# Nanobody substitutions against an Enterobacter photo-lyase-related protein

The target is deoxyribodipyrimidine photo-lyase-related protein from Enterobacter.

Target sequence: MTELRLILGDQLNPHHSWFDACNPNVIYVMLELRAETAYVLHHAQKVIAIFAAMRAFASALKEKGHRVRYVRLSDGSNRGALEDNLNALVAHYGADRVIWQEPDEWRLDTQLQAWANAASVETACVSSEHFFTHP

Starting nanobody, numbered sequentially rather than by an antibody scheme: QVQLQESGGGLVQAGGSLRLSCAASGSISGIYHATWYRQAPGKQREWVATMRRSGRISYASSVEGRFTLSRDNAKNTVYLQMNSLKPEDTAVYYCNLEDRWNEYWGQGTQVTVSS

In silico complex, binder last:
Amino acid sequence: MTELRLILGDQLNPHHSWFDACNPNVIYVMLELRAETAYVLHHAQKVIAIFAAMRAFASALKEKGHRVRYVRLSDGSNRGALEDNLNALVAHYGADRVIWQEPDEWRLDTQLQAWANAASVETACVSSEHFFTHP
Amino acid sequence: QVQLQESGGGLVQAGGSLRLSCAASGSISGIYHATWYRQAPGKQREWVATMRRSGRISYASSVEGRFTLSRDNAKNTVYLQMNSLKPEDTAVYYCNLEDRWNEYWGQGTQVTVSS
Repeated sequence: MTELRLILGDQLNPHHSWFDACNPNVIYVMLELRAETAYVLHHAQKVIAIFAAMRAFASALKEKGHRVRYVRLSDGSNRGALEDNLNALVAHYGADRVIWQEPDEWRLDTQLQAWANAASVETACVSSEHFFTHP
Repeated sequence: QVQLQESGGGLVQAGGSLRLSCAASGSISGIYHATWYRQAPGKQREWVATMRRSGRISYASSVEGRFTLSRDNAKNTVYLQMNSLKPEDTAVYYCNLEDRWNEYWGQGTQVTVSS
């Protein structure tokens, strides 16, 4: 069984329960999307900072032994849209399941729910754990 | 860029053995994960086995006890020893290597197990 776990750009929490143990059946997915660059309008510096933070987070996860598929904006495999990239990665890895953390933004939540309704694979949404306090 | 070439596939009778090789064009000493996948005609790609950076290996339940994943860093090669082969093991087998920054895939090698 292969499971994809989507990490959104505002979910860079190394203390999330997802990262407590390495699992060879799990591939964390992080995407740099053109649609997100348009949504974060007029703030190129903010977009650059988000992508830099995402890349650093992906590197840190790989250092801990997690499998991470990071798709950069410049990558030829990047389909541009969230849904197109998810569909391509499901086919690429033969994924049986796609899981994401609850988005803070209504737009992304609506987008992911619509994608899930049409998906041929099992989907689930879990807590972002943003409410948890760490010492 | 590291390029991967799978070899060692072929036609074998049920109960037989094959050893697949995944030869890398560069050093694999920095590899974090080495994974084999397989895809039968008309089927979804299936995870077979992964070796982690620590040396820990995990297998799909369908192959555990029959397949053995190993690597030889001096030869920049990852191996999949397949014993007690069954017709349902018939597929194209793909090697996937992941280092700190990149992911690499081979073009695949065909394994056909006749009954």

Every structure and binding outcome here is computed, not measured.

Mutant 1. Per the run, T35S appears to be neutral for predicted binding. In CDR1, Thr35 only grazes target Arg67, as does serine, which keeps the hydroxyl but lacks the methyl group. Elsewhere, binder Trp101 settles against target Tyr70 and Arg72, while binder Trp47 leaves target Asn25. The starting design remains the reference, the best design so far.

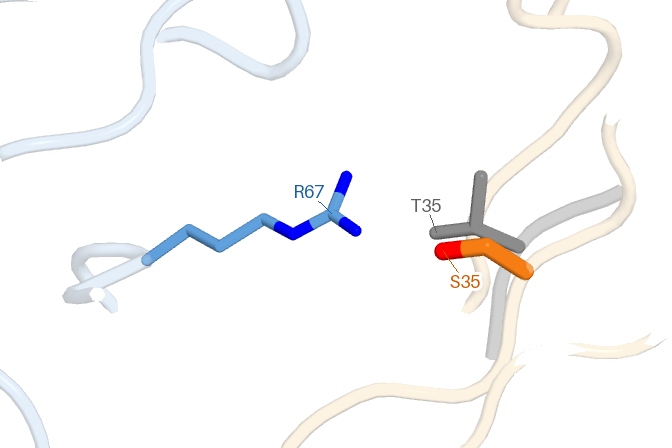
T35S beside target Arg67, with the old side chain in gray, the new one in orange and the target in blue. Each close-up shows one of several predicted models, with close polar atoms joined by dashes; the text goes by what most predictions agree on, which may be fewer bonds.

Mutant 2. With Y32I/N102S in place, predicted binding is far weaker than for the reference. Tyr32 in CDR1 lies against target Lys62 and Glu63 and hydrogen-bonds to the latter, while Asn102 in CDR3 has no stable partner. The mutant cannot be placed reliably on the target. Losing the tyrosine's ring and hydroxyl is a plausible cause, though neither substitution is isolated.

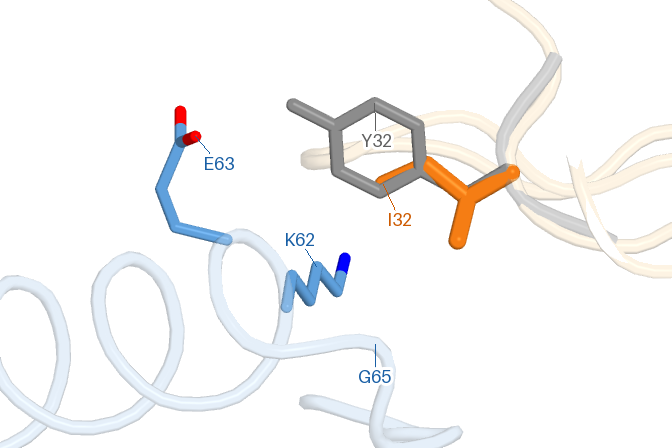
Y32I laid onto the reference pose, with target Lys62, Glu63 and Gly65.

Mutant 3. The R52F/E103W mutant, set against the reference, is predicted to be a much weaker binder. Arg52 in CDR2 only brushes target Cys22 and Pro24, whereas Glu103 in CDR3 hydrogen-bonds to target Tyr93. Both charged residues become bulky aromatics, and no dependable pose emerges to show which change matters.

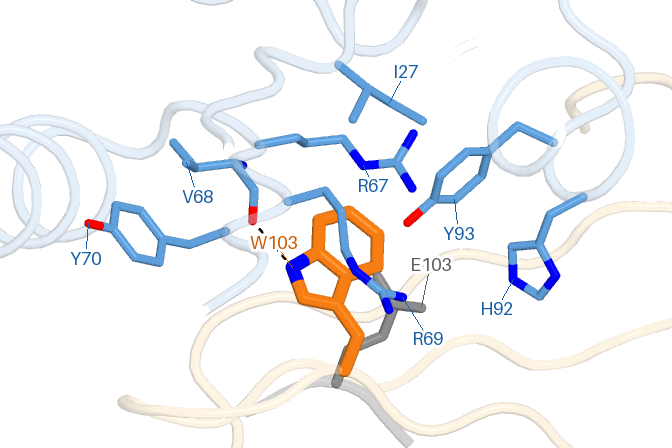
E103W among target residues including Arg67, Arg69, His92 and Tyr93.

Mutant 4. The N96Q/E103M mutant is expected to bind far more weakly than the reference. In CDR3, Asn96 hydrogen-bonds to target Arg67 and Glu103 to target Tyr93. Glutamine pushes the amide one carbon farther out, and methionine has no carboxylate. Either could upset these bonds, but the mutant's placement is too uncertain to tell.

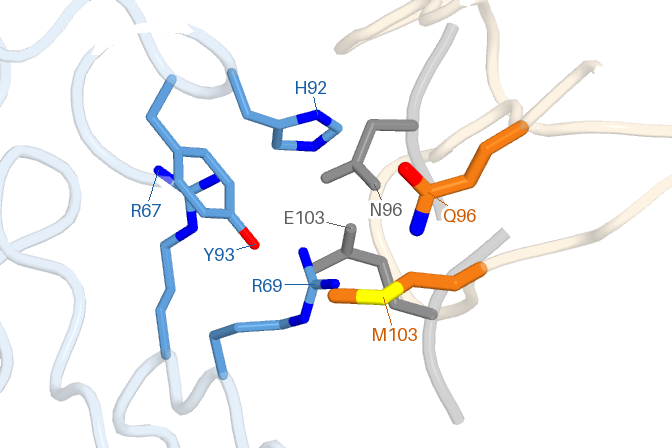
N96Q/E103M with target Arg67, Arg69, His92 and Tyr93.

Mutant 5. Modeling suggests that E98L/D99P, versus the reference, greatly loosens binding. Glu98 in CDR3 forms a salt bridge with target Arg67, and its neighbor Asp99 skims target Lys62. No credible binding mode is found for the mutant. Leucine cannot make the salt bridge, and proline may force the loop into an unsuitable shape.

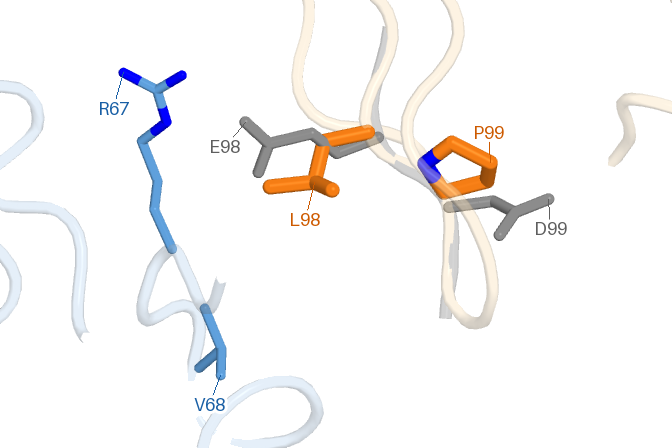
E98L/D99P overlaid on the reference pose, with target Arg67 and Val68.

Mutant 6. When R100N/E103I is modeled, the complex is strongly destabilized. In the reference, CDR3 Arg100 pairs with target Glu63 and bonds through its backbone to target Lys62. Asparagine gives up that charge, and isoleucine cannot replace the bond from Glu103 to target Tyr93. The mutant has no reliable pose, and the two costs cannot be separated.

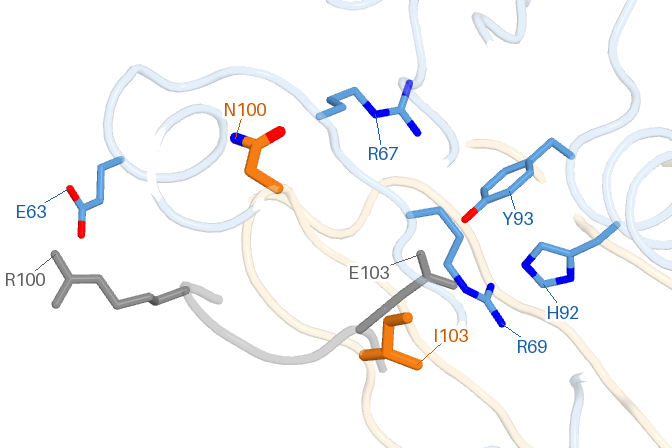
R100N/E103I with target Glu63, Arg67, Arg69, His92 and Tyr93.

Mutant 7. Per the run, E98Y/E103Q appears to compromise predicted binding severely. CDR3 loses the carboxylates that engage target Arg67 and Tyr93, and the binder's position becomes uncertain. Both replacements can still form hydrogen bonds, so lost negative charge or the tyrosine's bulk may be responsible. The starting design is still the reference.

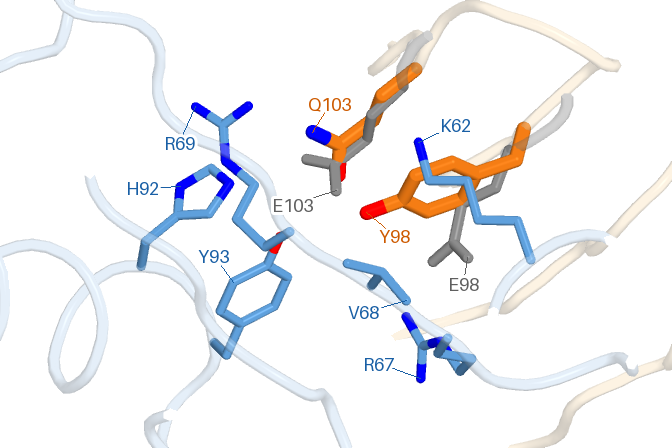
E98Y/E103Q laid onto the reference pose, near target Lys62, Arg67, Arg69 and Tyr93.

Mutant 8. With N96D in place, predicted binding is stronger than for the reference. The hydrogen bond from binder Asn96 to target Arg67 becomes a salt bridge, while binder Glu98 gives up its own bridge to that arginine. Binder Thr35 and Tyr37 gain packing on target Arg67 and Tyr93, respectively. Aspartate probably suits the site because it adds a complementary charge with almost no change in shape. This mutant becomes the reference.

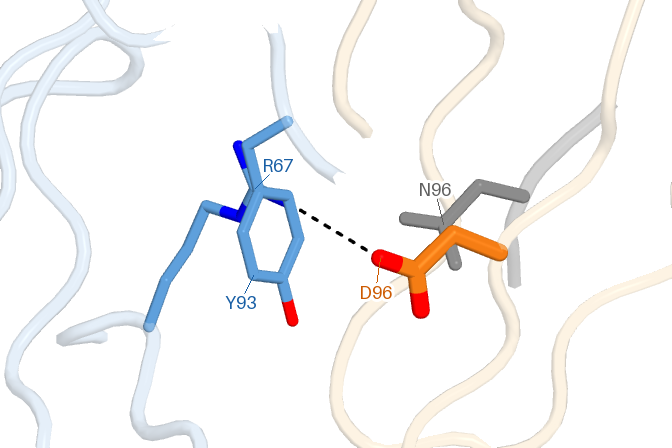
N96D with target Arg67 and Tyr93.

Mutant 9. The T35S/R100Q mutant, set against the reference, is a far stronger predicted binder. Binder Gln100 keeps the arginine's hydrogen bond to target Ser59 and its backbone bond to target Lys62, while Ser35 touches target Arg67 more lightly than threonine does. Binder Trp101 gains packing on target Arg55 and Tyr70, and Glu98 regains its bridge to target Arg67, though binder His33 releases target Gly65. Removing a positive charge beside this basic surface plausibly helps. T35S alone is neutral in the starting design, which points toward R100Q without isolating it. Both substitutions carry forward.

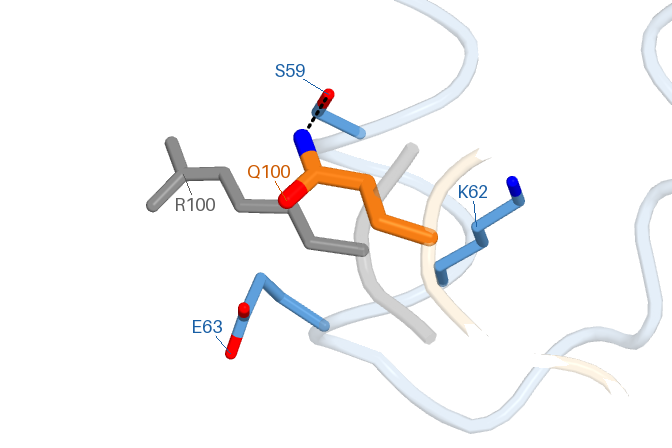
R100Q with target Ser59, Lys62 and Glu63.

Mutant 10. The R53P/D99G mutant is expected to show stronger binding than the reference. In CDR2, Pro53 abandons the arginine's salt bridge with target Glu63 and finds no lasting contact. In CDR3, the backbone of Gly99 hydrogen-bonds to target Lys62, which Asp99 hardly reaches. Binder Glu98 switches its salt bridge from target Arg67 to Lys62, and binder Ser35 and Asp96 gain hydrogen bonds to target Arg67 and His92, respectively. Glycine's flexibility may let the loop resettle, although proline could also contribute. This mutant becomes the reference.

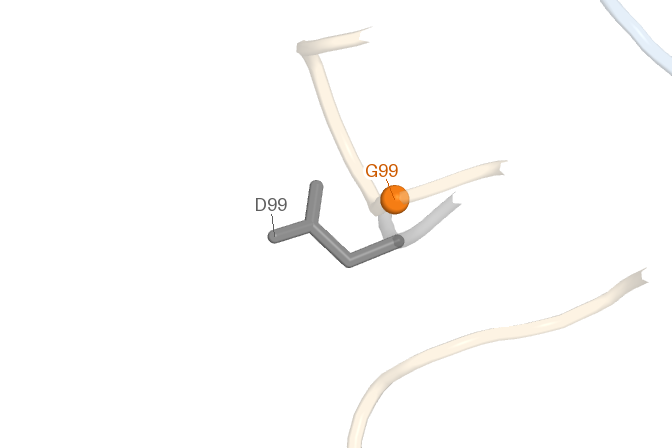
D99G, with no target residue close enough to be drawn.

Mutant 11. The modeled complex suggests that Y32F/G99V greatly loosens binding. Binder Phe32 rests on target Lys62 as the tyrosine does, but Val99 loses the backbone bond to that lysine. Nearby, binder Asp96, Glu98 and Gln100 lose their hydrogen bonds to target His92, Val68 and Ser59, respectively. A branched residue may distort the loop, though the missing tyrosine hydroxyl cannot be excluded as a cause.

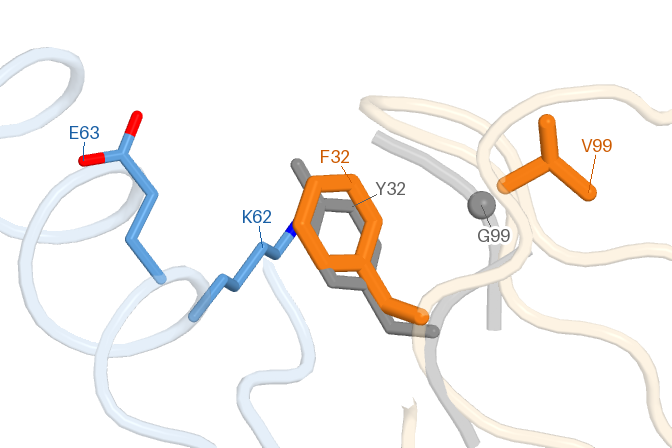
Y32F/G99V with target Lys62 and Glu63.

Mutant 12. When S35T/E103D is modeled, the complex is destabilized. Binder Thr35 loses the serine's hydrogen bond to target Arg67. Binder Asp103 retains the glutamate's contacts with target Arg69 and Tyr93, and even adds a salt bridge to Arg69. That bridge apparently does not offset the lost bond, the shorter side chain, or both.

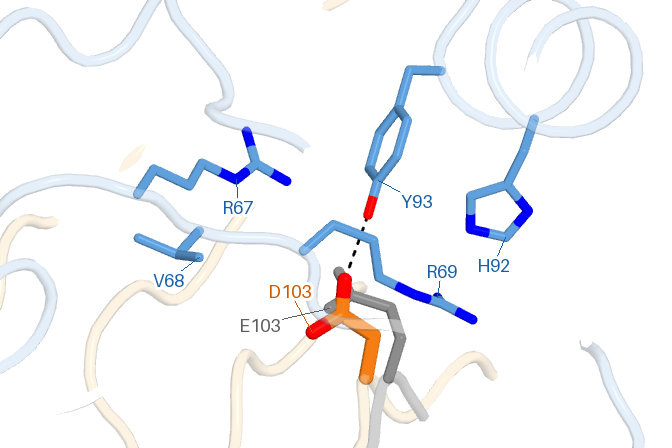
E103D from S35T/E103D, with target Arg67, Val68, Arg69, His92 and Tyr93.

Mutant 13. Per the run, Y32W appears to weaken predicted binding sharply. Binder Trp32 keeps the packing on target Lys62 and extends it to Glu63. However, binder Glu98 moves its salt bridge from target Lys62 back to Arg67, and binder Asp96 loses its bond to target His92. The larger ring may gain local contact at the expense of the CDR3 fit.

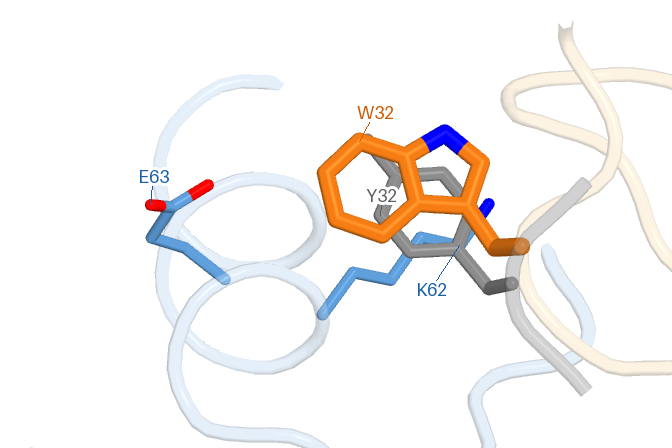
Y32W with target Lys62 and Glu63.

Mutant 14. With E98Y/W101N in place, computed binding is far weaker than for the reference. Binder Glu98 normally pairs with target Lys62, lies along Arg67 and bonds to the Val68 backbone. Trp101, also in CDR3, covers target Arg55, Tyr70 and Arg72. With both the charge and the indole gone, no trustworthy pose remains, and either loss could be responsible.

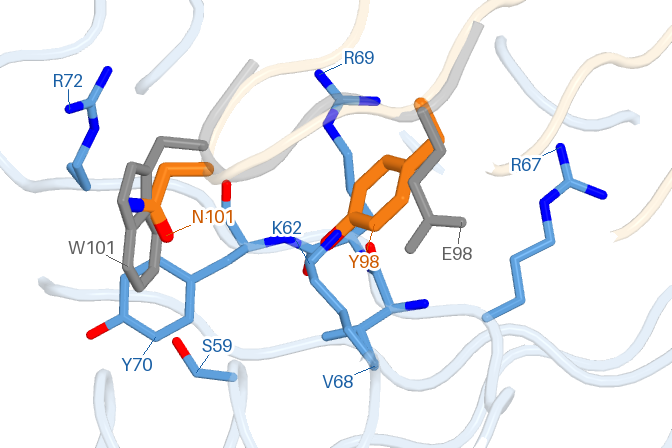
E98Y/W101N overlaid on the reference pose, near target Lys62, Arg67, Val68, Tyr70 and Arg72.

Mutant 15. The W101E mutant, set against the reference, is predicted to be a far weaker binder. The tryptophan's packing on target Arg55, Tyr70 and Arg72 gives way to a bond from the Glu101 backbone to Arg72. Binder Asn102 also loses its hydrogen bond to that arginine. Despite its positive charge, this patch seems to prefer a broad aromatic face to an acid.

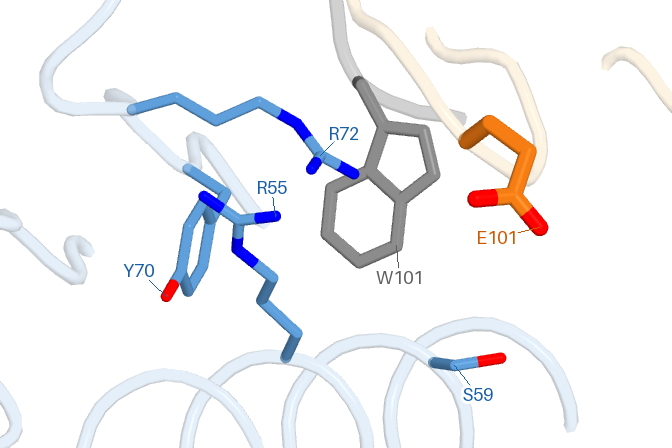
W101E with target Arg55, Ser59, Tyr70 and Arg72.

Mutant 16. The W101R/E103A mutant is expected to show much weaker binding than the reference. Of the tryptophan's packing partners, binder Arg101 keeps only target Arg72, bringing like charges together. Binder Ala103 still touches target Arg69 but cannot bond to Tyr93. Repulsion, lost packing and the missing hydrogen bond may all contribute.

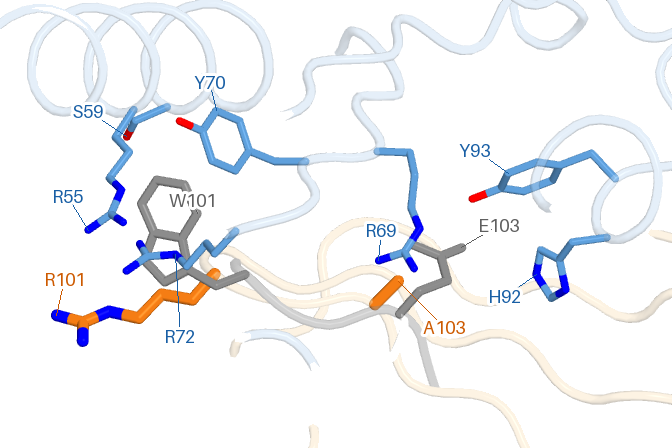
W101R/E103A near target Arg55, Arg69, Tyr70, Arg72 and Tyr93.

Mutant 17. The modeled complex suggests that E103D, versus the reference, loosens binding. Like glutamate, binder Asp103 lies against target Arg69 and hydrogen-bonds to Tyr93, so its own contacts do not explain the result. Binder Glu98 does lose its packing on target Arg67, perhaps because the loop shifts to accommodate the shorter acid. The reference stands.

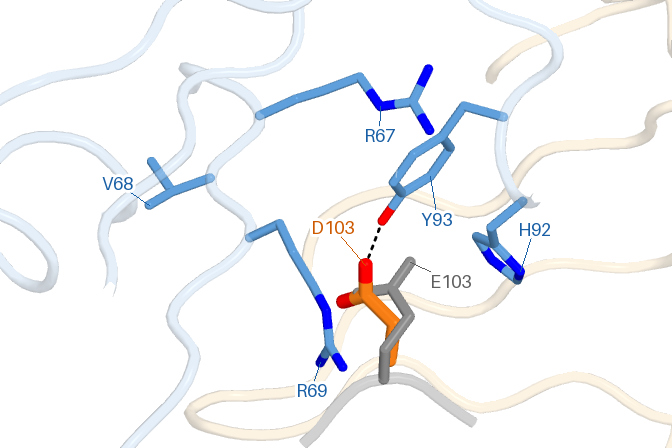
E103D alone, with target Arg67, Val68, Arg69, His92 and Tyr93.

The best design overall is mutant 10, which carries T35S/R53P/N96D/D99G/R100Q relative to the start. Its interface is modeled with confidence, and its predicted binding is far stronger than that of the starting design.

Final sequence: QVQLQESGGGLVQAGGSLRLSCAASGSISGIYHASWYRQAPGKQREWVATMRPSGRISYASSVEGRFTLSRDNAKNTVYLQMNSLKPEDTAVYYCDLEGQWNEYWGQGTQVTVSS

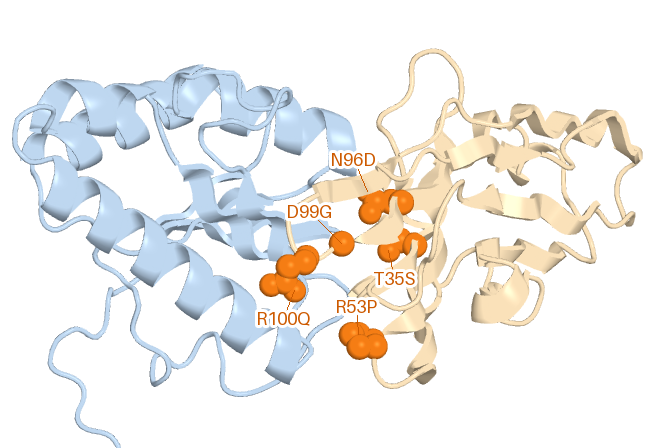
The final complex, with the target in pale blue, the binder in pale orange and the side chains that differ from the start as orange spheres.

The predictions favor a CDR3 that meets this target's basic surface with precisely placed acids. Binder Asp96 engages target Arg67 and His92, binder Glu98 engages target Lys62 and the Val68 backbone, and binder Glu103 spans target Arg69 and Tyr93, where the shorter aspartate fares worse. Position 101 instead calls for tryptophan, spread over target Arg55, Tyr70 and Arg72. Flexible Gly99 and neutral Gln100 complete the favored loop, although they are tested only together with Pro53 and Ser35, respectively.

Outside CDR3, the favored design keeps Tyr32 against target Lys62 and the hydroxyls of Ser35 and Tyr37 on target Arg67. Framework residues Gln44, Arg45 and Trp105 hold the target stretch that begins at His92.

The models disfavor enlarging binder position 32 to tryptophan or exchanging Trp101 for a charged residue. Every pair that removes the acid at 98 or 103, or puts proline or valine at 99, also fares far worse. An added contact is no guarantee of better predicted binding, so each substitution is best judged by its effect on the whole interface.